# Shaping a minibinder for BrxF

The site on BrxF, a P-loop-containing protein of the BREX-3 system, mixes leucines and a tryptophan with charged and polar side chains. A binder must cover the oily surface while compensating any polar groups it cuts off from water.

Target sequence: MDNIWMFISHLKKQYQKLGVVVSSQDKEINMDRVEFVNLNLPLSELLLKKSRRSWYLTASDFIKGIIEQSSEEVVLFDNFELIMNPELGVNFMDLLLELSKIKVVLIAWHYDIEGTTLIYAQPGHKEYRRIEMREDQLFFWIGEENAV

Starting 69-residue binder: MLEQIERLAHAILAAAKAGSPVTKEEYERLTEEYERYKAVVPPDARPMFAIAEALYLALRPKYEKQLRQ

The two are predicted to dock like this:
Amino acid sequence: MDNIWMFISHLKKQYQKLGVVVSSQDKEINMDRVEFVNLNLPLSELLLKKSRRSWYLTASDFIKGIIEQSSEEVVLFDNFELIMNPELGVNFMDLLLELSKIKVVLIAWHYDIEGTTLIYAQPGHKEYRRIEMREDQLFFWIGEENAV
Amino acid sequence: MLEQIERLAHAILAAAKAGSPVTKEEYERLTEEYERYKAVVPPDARPMFAIAEALYLALRPKYEKQLRQ
């Protein structure tokens, strides 16, 4: 984890400060000065109370509020599979790119990666998504990637 | 049907909230219920089913990742 702050420092120099933290394990990343956000749980509870016609704005405003209201330097999203559902109509990456102009934003990625493309779910599943990040330096790898 | 689908959404949410791996038995039960309701969703239950489906689709990649370990 000590190297992650060098990664964050690199992101702070970018116009859009969005980075991907790659982990093979599904465990919580706890760090001082980083606000960890489990998005699925609170978002699902919120949407269950709202009409479907308001889901796009509800989800968008919720994510925006987290980033804008956080007192921490960095916000890290994990457990965001709900927002990946196309029926919510939110382009999660585009939203985070925009919000990352004011604060460092990280996502915890637990799925496949091909080059600089994030691969979510499986072809044929409605939630299937390929997300191009374009630059290797937007990735921070933790876990056993060098285990030999 | 709406009440049943709402209960499915809460069951999946509870499974996700546990913070621990989902058991094979629990996952298979949730999958069976999801597929059953998906086949027969009436118009008045479609909004609630969309939430249940989104929660299930959030659970499915996590469970499949568990199997690969």
């Amino acid at each position: 984890m000590d190297n992650i702050w060098m990664f964050i420092s690199h992101l702070k120099k970018q116009y859009q400060k969005l980075g991907v933290v790659v982990s093979s394990q599904d465990k919580e990343i706890n760090m001082d000065r980083v606000e960890f956000v489990n998005l699925n749980l609170p978002l699902s509870e919120l949407l269950l109370k709202k009409s479907r016609r308001s889901w796009y704005l509800t989800a968008s405003d919720f994510i925006k509020g987290i980033i804008e209201q956080s007192s921490e330097e960095v916000v890290l999203f994990d457990n965001f599979e709900l927002i990946m559902n196309p029926e919510l109509g939110v382009n999660f990456m585009d939203l985070l790119l925009e919000l990352s102009k004011i604060k460092v934003v990280l996502i915890a990625w637990h799925y496949d990666i091909e080059g600089t493309t994030l691969i979510y779910a499986q072809p044929g599943h409605k939630e299937y998504r390929r997300i191009e990040m374009r630059e290797d330096q937007l990735f921070f790898w933790i876990g056993e990637e060098n285990a030999v | 049907m709406l009440e049943q689908i709402e209960r499915l959404a809460h069951a999946i949410l509870a499974a996700a909230k546990a913070g621990s791996p989902v058991t094979k038995e629990e996952y298979e039960r949730l999958t069976e219920e999801y597929e059953r309701y998906k086949a027969v969703v009436p118009p008045d239950a479609r909004p609630m089913f969309a939430i249940a489906e989104a929660l299930y689709l959030a659970l499915r990649p996590k469970y499949e990742k568990q199997l690969r370990q």

All structures and binding outcomes here are computed predictions, not measurements. Each round mutates the reference, the best design so far, and its mutations carry forward only if the variant replaces that reference.

## Round 1: L to Y at position 55, Q to N at position 69

What comes of an aromatic ring in helix 3 and a shorter terminal residue?

Prediction: The modelled interface deteriorates. Binder L55 rests against target S44, while Q69 only grazes target S24. The variant has no reliable placement, possibly because tyrosine is too bulky here.

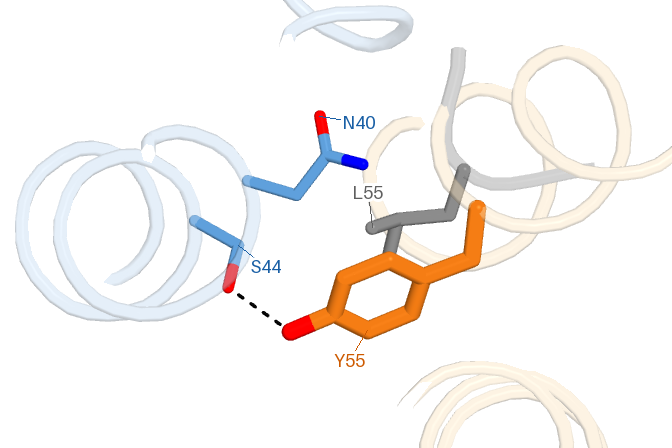
L to Y at position 55 near target N40 and S44, with the old side chain gray, the new orange and target residues blue. Only one of the repeated predictions is pictured each time, with dashes for its possible hydrogen bonds; only those that persist from model to model count as bonds in the text.

## Round 2: K to Y at position 62, K to Q at position 65

How does helix 3 fare with two fewer positive charges?

Prediction: The variant is expected to be a weaker binder. The lysines at 62 and 65 only brush target Y111 and H110, respectively. Such faint contacts do not explain why the binding position becomes uncertain.

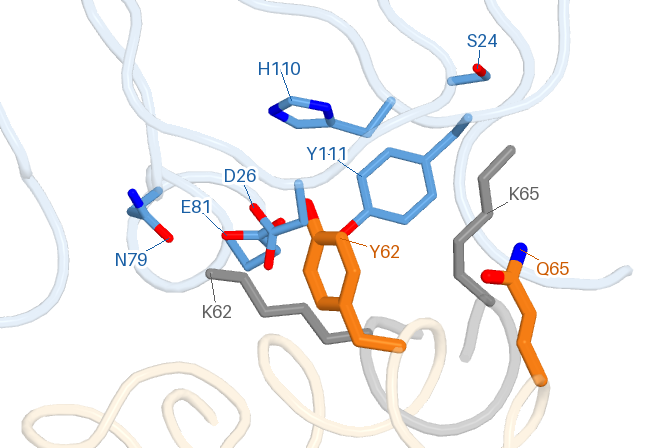
The mutations at 62 and 65, overlaid on the reference pose near target H110 and Y111.

## Round 3: I to R at position 51, E to I at position 53

What if helix 3 gains a charge at one position and loses one nearby?

Prediction: The pair is disfavored by the calculation. Binder I51 lies against target L47, L48 and W55, an oily patch that probably suits arginine poorly. Replacing binder E53 removes a like charge near target E87, but also a salt bridge to target K126. No dependable pose emerges.

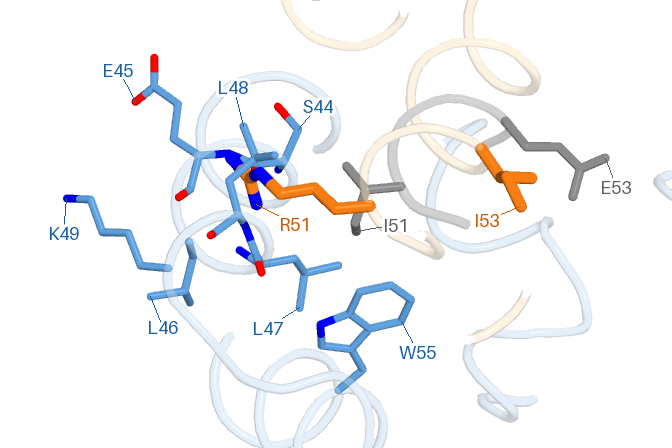
The mutations at 51 and 53, overlaid on the reference pose near target L47, L48 and W55.

## Round 4: A to V at positions 54 and 58

What happens when two alanines in helix 3 grow?

Prediction: The design is predicted to bind worse. Binder A54 meets target L82 and N85, and A58 meets target E81. Branched valines may crowd these spots or weaken the helix, though the variant's placement is too uncertain to tell.

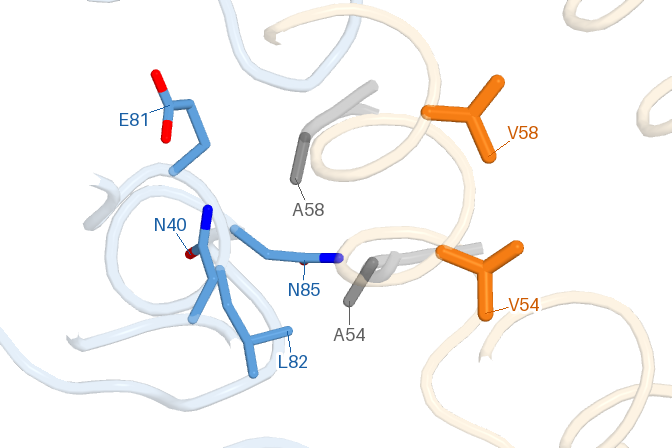
A to V at positions 54 and 58, overlaid on the reference pose near target E81, L82 and N85.

## Round 5: V to I at position 40, R to M at position 46

What follows from enlarging a helix 2 residue and removing a helix 3 charge?

Prediction: The modelled interface improves greatly, and this variant becomes the reference. Binder R46 only skims target R52, whereas M46 settles against target E87. The binder shifts, bringing its A9 and H10 onto target L48. Relief of repulsion between the arginines is a plausible cause. Position 40 has no lasting target contact in either design, but its contribution cannot be excluded.

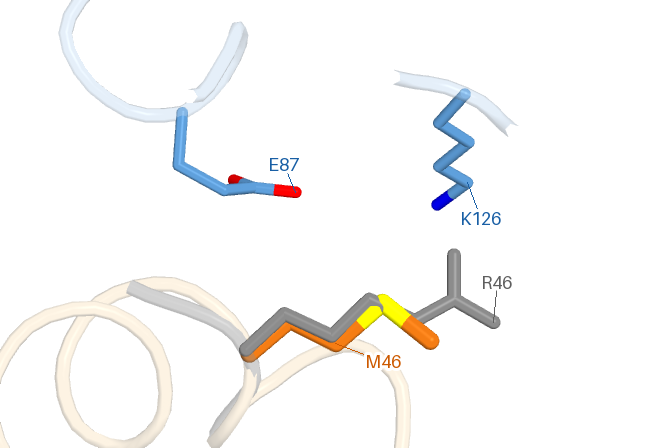
R to M at position 46 near target E87 and K126, with the old binder overlaid on the new pose.

## Round 6: P to F at position 47, L to T at position 55

How do an aromatic ring and a small polar residue suit helix 3?

Prediction: Together they are predicted to destabilize the complex. Binder P47 touches target R52, W55 and E87; F47 gives up R52 and adds target L47, L82, N85 and L88. However, T55 keeps target L41 but loses S44, and binder M46 leaves target E87. These losses may outweigh the ring's wider reach.

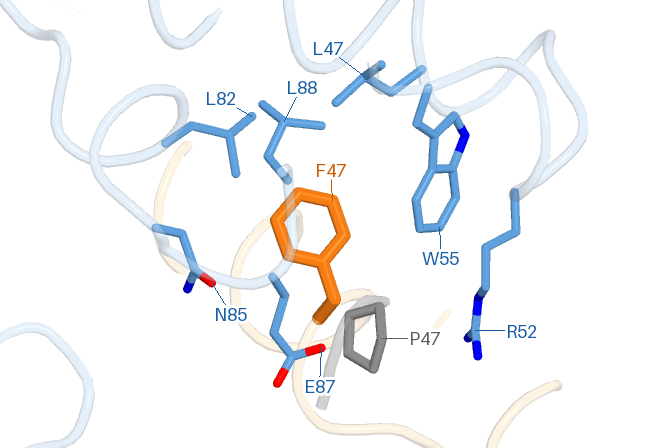
P to F at position 47 among target residues including R52, W55 and E87.

## Round 7: L to F at position 13, P to K at position 47

What if helix 1 gains bulk while helix 3 gains a positive charge?

Prediction: A much weaker binder is expected. Binder F13 keeps target E45 and adds L41, but binder K17 loses both, perhaps displaced by the ring. Of the proline's target partners, K47 retains only W55, and binder A9 leaves target L48.

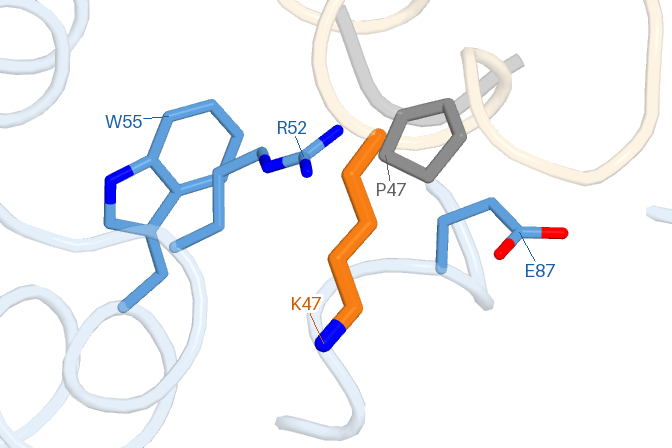
P to K at position 47 beside target R52, W55 and E87.

## Round 8: A to D at position 54, L to T at position 55

How does the middle of helix 3 respond to polar side chains?

Prediction: The calculation strongly disfavors them. In the reference, binder A54 sits against target N40 and L82, and L55 against target L41 and S44. The variant finds no convincing pose, possibly because burying aspartate is costly.

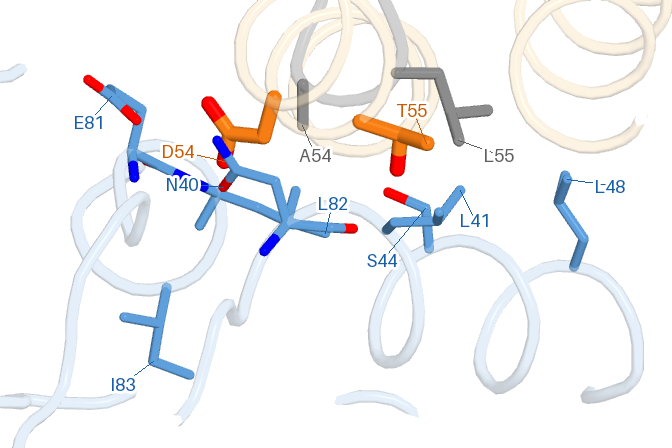
The mutations at 54 and 55, overlaid on the reference pose near target N40, L41, S44 and L82.

## Round 9: L to V at position 13, M to I at position 46

What do exchanges between hydrophobic residues do in helices 1 and 3?

Prediction: The modelled interface deteriorates sharply. Binder L13 leans on target E45, and M46 on target E87. Both replacements branch near the backbone and may lack the reach, but their contacts cannot be assigned reliably.

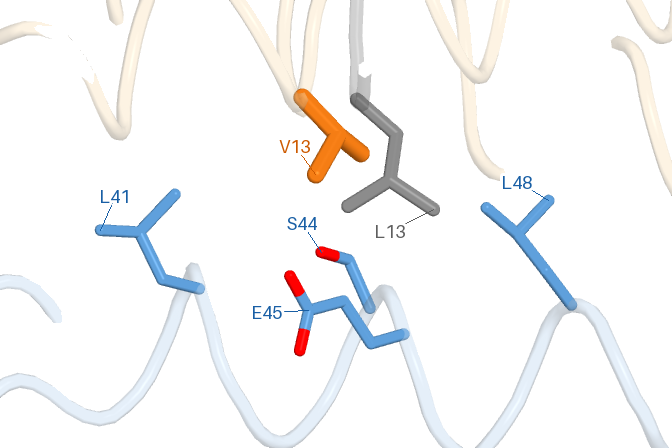
L to V at position 13 near target L41, E45 and L48.

## Round 10: A to T at position 9, A to S at position 54

What is the effect of adding hydroxyl groups to helices 1 and 3?

Prediction: The variant is predicted to bind far worse. Binder T9 keeps target L48, while S54 trades packing against target N40 and L82 for a hydrogen bond to target E127. The binder shifts, and its L13 and K17 lose target E45, salt bridge included. The new bond appears to be poor compensation.

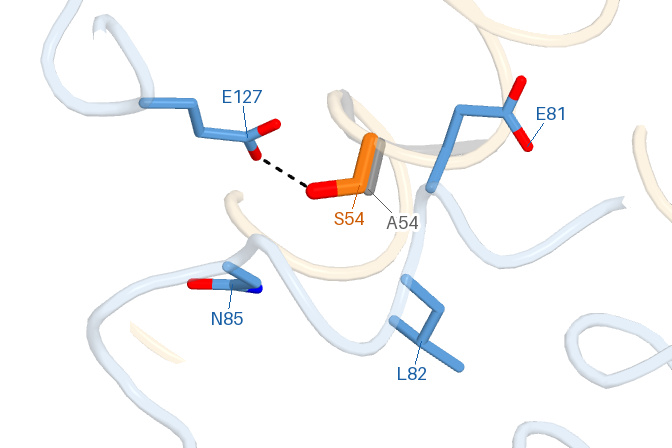
A to S at position 54 near target L82 and E127, with the old binder overlaid on the new pose.

## Round 11: P to E at position 47, A to Y at position 50

How do an acid and a large ring fare early in helix 3?

Prediction: They are predicted to destabilize the complex severely. Binder P47 adjoins target R52, W55 and E87, and A50 touches target N85. Glutamate might repel E87, although the variant gives no trustworthy pose in which to check this.

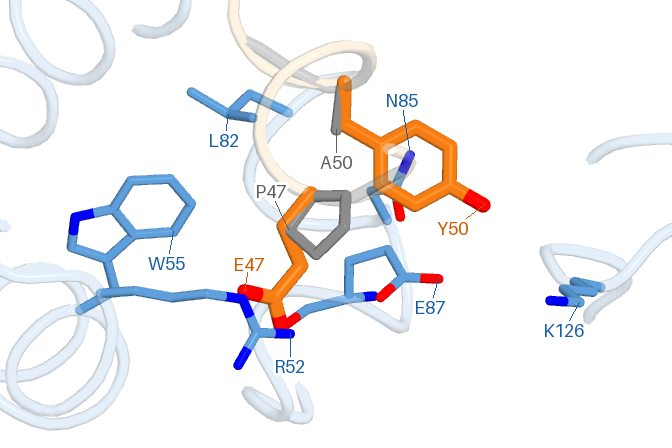
The mutations at 47 and 50, overlaid on the reference pose near target W55, N85 and E87.

## Round 12: A to L at position 50, L to H at position 55

What if helix 3 gains one leucine and swaps another for a polar ring?

Prediction: The combination is heavily disfavored by the calculation. Binder position 50 moves from target N85 to W55 and E87. Binder H55 keeps target L41, adds N40 and hydrogen-bonds to S44. Despite further gains along helix 3, the shifted binder loses its A9 and H10 contacts with target L48 and its L13 contact with target E45, suggesting that helix 1 matters.

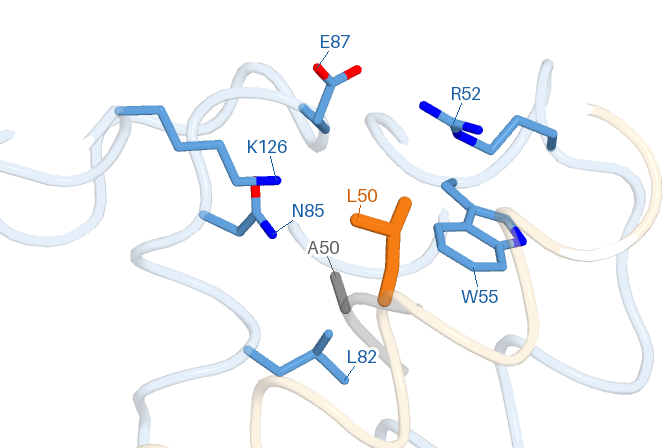
A to L at position 50 near target W55, N85 and E87.

## Round 13: I to E at position 51, A to M at position 54

What do a negative charge and a longer side chain do midway along helix 3?

Prediction: The result is expected to be a far weaker binder. Binder I51 nestles among target S44, L47, L48 and W55, while A54 faces target N40 and L82. Buried charge or crowding could explain why no clear pose is found.

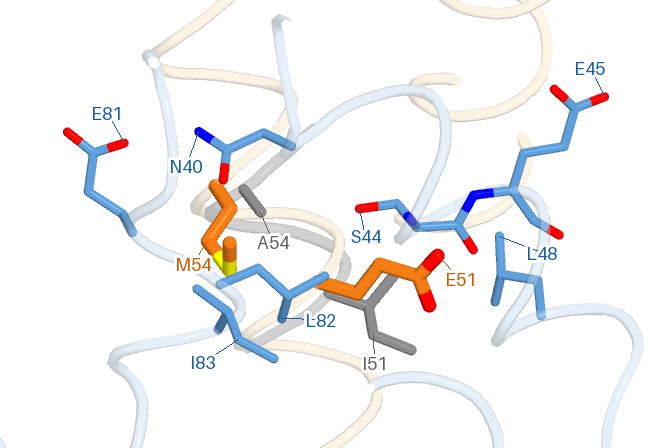
The mutations at 51 and 54, overlaid on the reference pose near target N40, L48 and L82.

## Round 14: A to S at position 54, L to R at position 55

How does the same stretch take a hydroxyl and a positive charge?

Prediction: Modelled binding is much worse. The mutations replace the nonpolar groups that cover target N40, L82, L41 and S44, and the binder's placement becomes unreliable. Stripping water from the new side chains may cost too much.

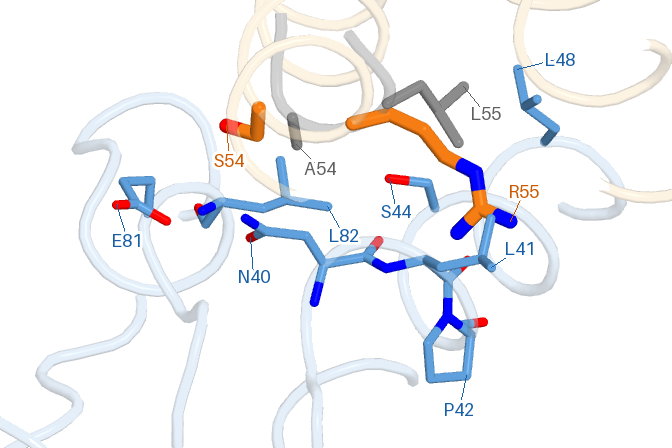
The mutations at 54 and 55, overlaid on the reference pose near target L41, S44 and L82.

## Round 15: A to N at position 50, P to E at position 61

What comes of placing an amide and an acid along helix 3?

Prediction: The pair is predicted to stabilize the complex, and the variant becomes the reference. Binder N50 preserves alanine's contact with target N85 and adds a hydrogen bond to target E87. Binder E61 hydrogen-bonds to target N79, whereas proline has no steady partner. Removing proline may also regularize the helix, but neither mutation is tested alone.

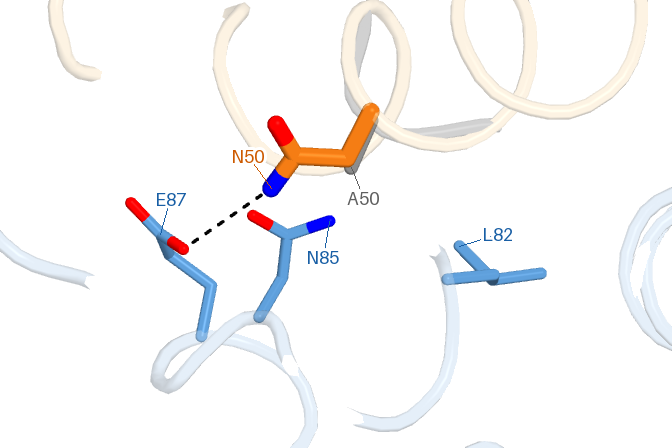
A to N at position 50 beside target L82, N85 and E87.

## Round 16: A to G at position 16, K to V at position 65

What happens when side chains in helices 1 and 3 shrink?

Prediction: The modelled interface deteriorates greatly. In the reference, binder K65 forms a salt bridge with target E28, and A16 grazes target L41. Neither replacement holds a contact, and binder K17 also loses target L41. Both the missing charge pair and a looser helix 1 could contribute.

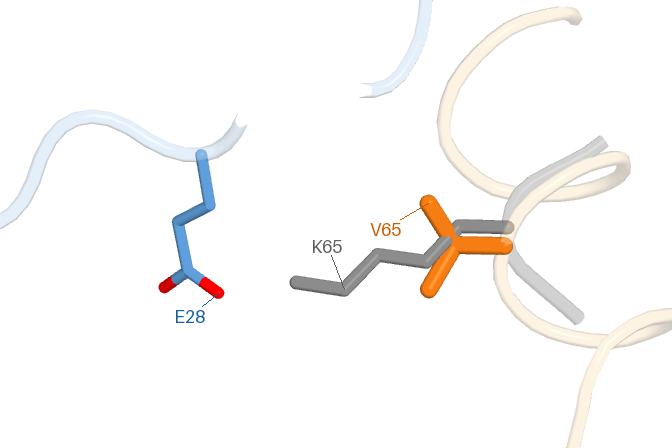
K to V at position 65 with target E28.

## Round 17: D to P at position 44, P to N at position 47

What if proline moves toward the start of helix 3?

Prediction: The design is predicted to bind worse. Binder D44 makes a backbone hydrogen bond with target R52, which P44 scarcely reaches. Binder N47 keeps target R52 and E87 and adds W55, and N50 gains a hydrogen bond to target N85, but binder M48 loses W55. The losses seem to dominate.

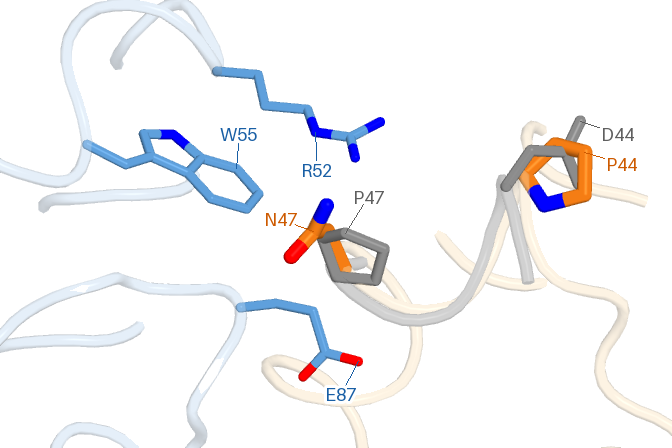
The mutations at 44 and 47 near target R52, W55 and E87.

## Round 18: N to F at position 50, L to I at position 57

How does helix 3 fare with a ring replacing an amide, and a leucine reshaped?

Prediction: The calculation disfavors the variant. Binder F50 lies against target N85, E87 and K126 but cannot make asparagine's hydrogen bond, and binder P47 loses E87. Position 57 touches target E81 either way, so the lost bond is a plausible, unproven cause.

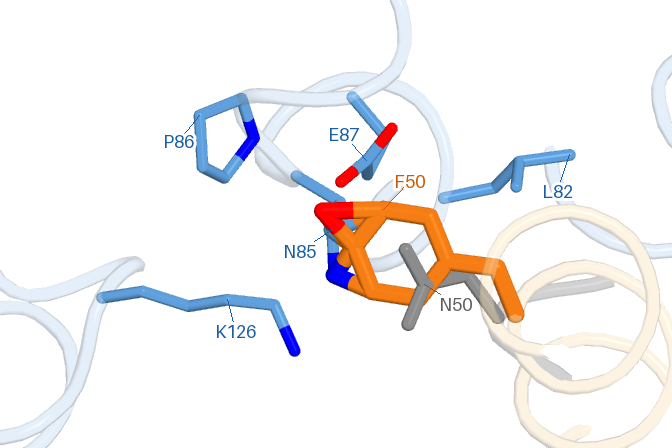
N to F at position 50 near target N85, E87 and K126.

## What does BrxF want from a binder?

The best design comes from round 15 and is predicted to bind far better than the start. It carries V to I at position 40, R to M at position 46, A to N at position 50 and P to E at position 61.

Final sequence: MLEQIERLAHAILAAAKAGSPVTKEEYERLTEEYERYKAIVPPDAMPMFNIAEALYLALREKYEKQLRQ

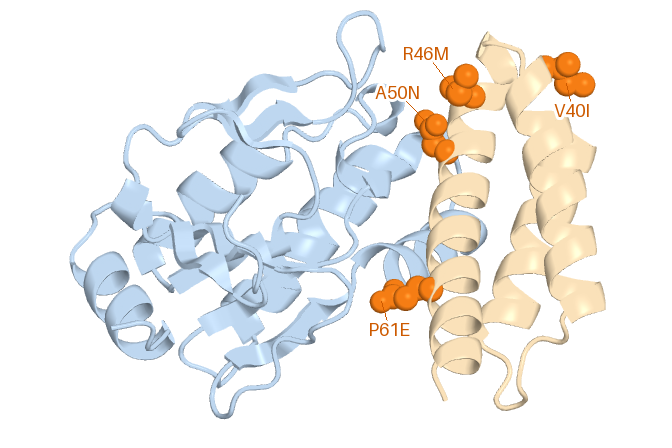
The final complex, with the target pale blue, the binder pale orange and side chains that differ from the start as orange spheres.

The predictions favor a nonpolar center on binder helix 3: I51 against target L47, L48 and W55, M48 against target L48 and W55, a small A54 against target N40 and L82, and L55 against target L41 and S44. Binder P47 and L57 flank this center. From helix 1, A9 and H10 cover target L48, while L13 and K17 engage target E45.

Around the edge, they favor matched polar partners: binder D44 with target R52, N50 with target E87, E61 with target N79, and K65 with target E28. They also favor I40 and M46 together, although neither is a steady contact in the final model.

Because mutations come in pairs, individual preferences remain inferences. The calculations argue against charge at binder positions 51, 54 and 55, enlarging A54, replacing P47, and gaining contacts on helix 3 at the expense of helix 1.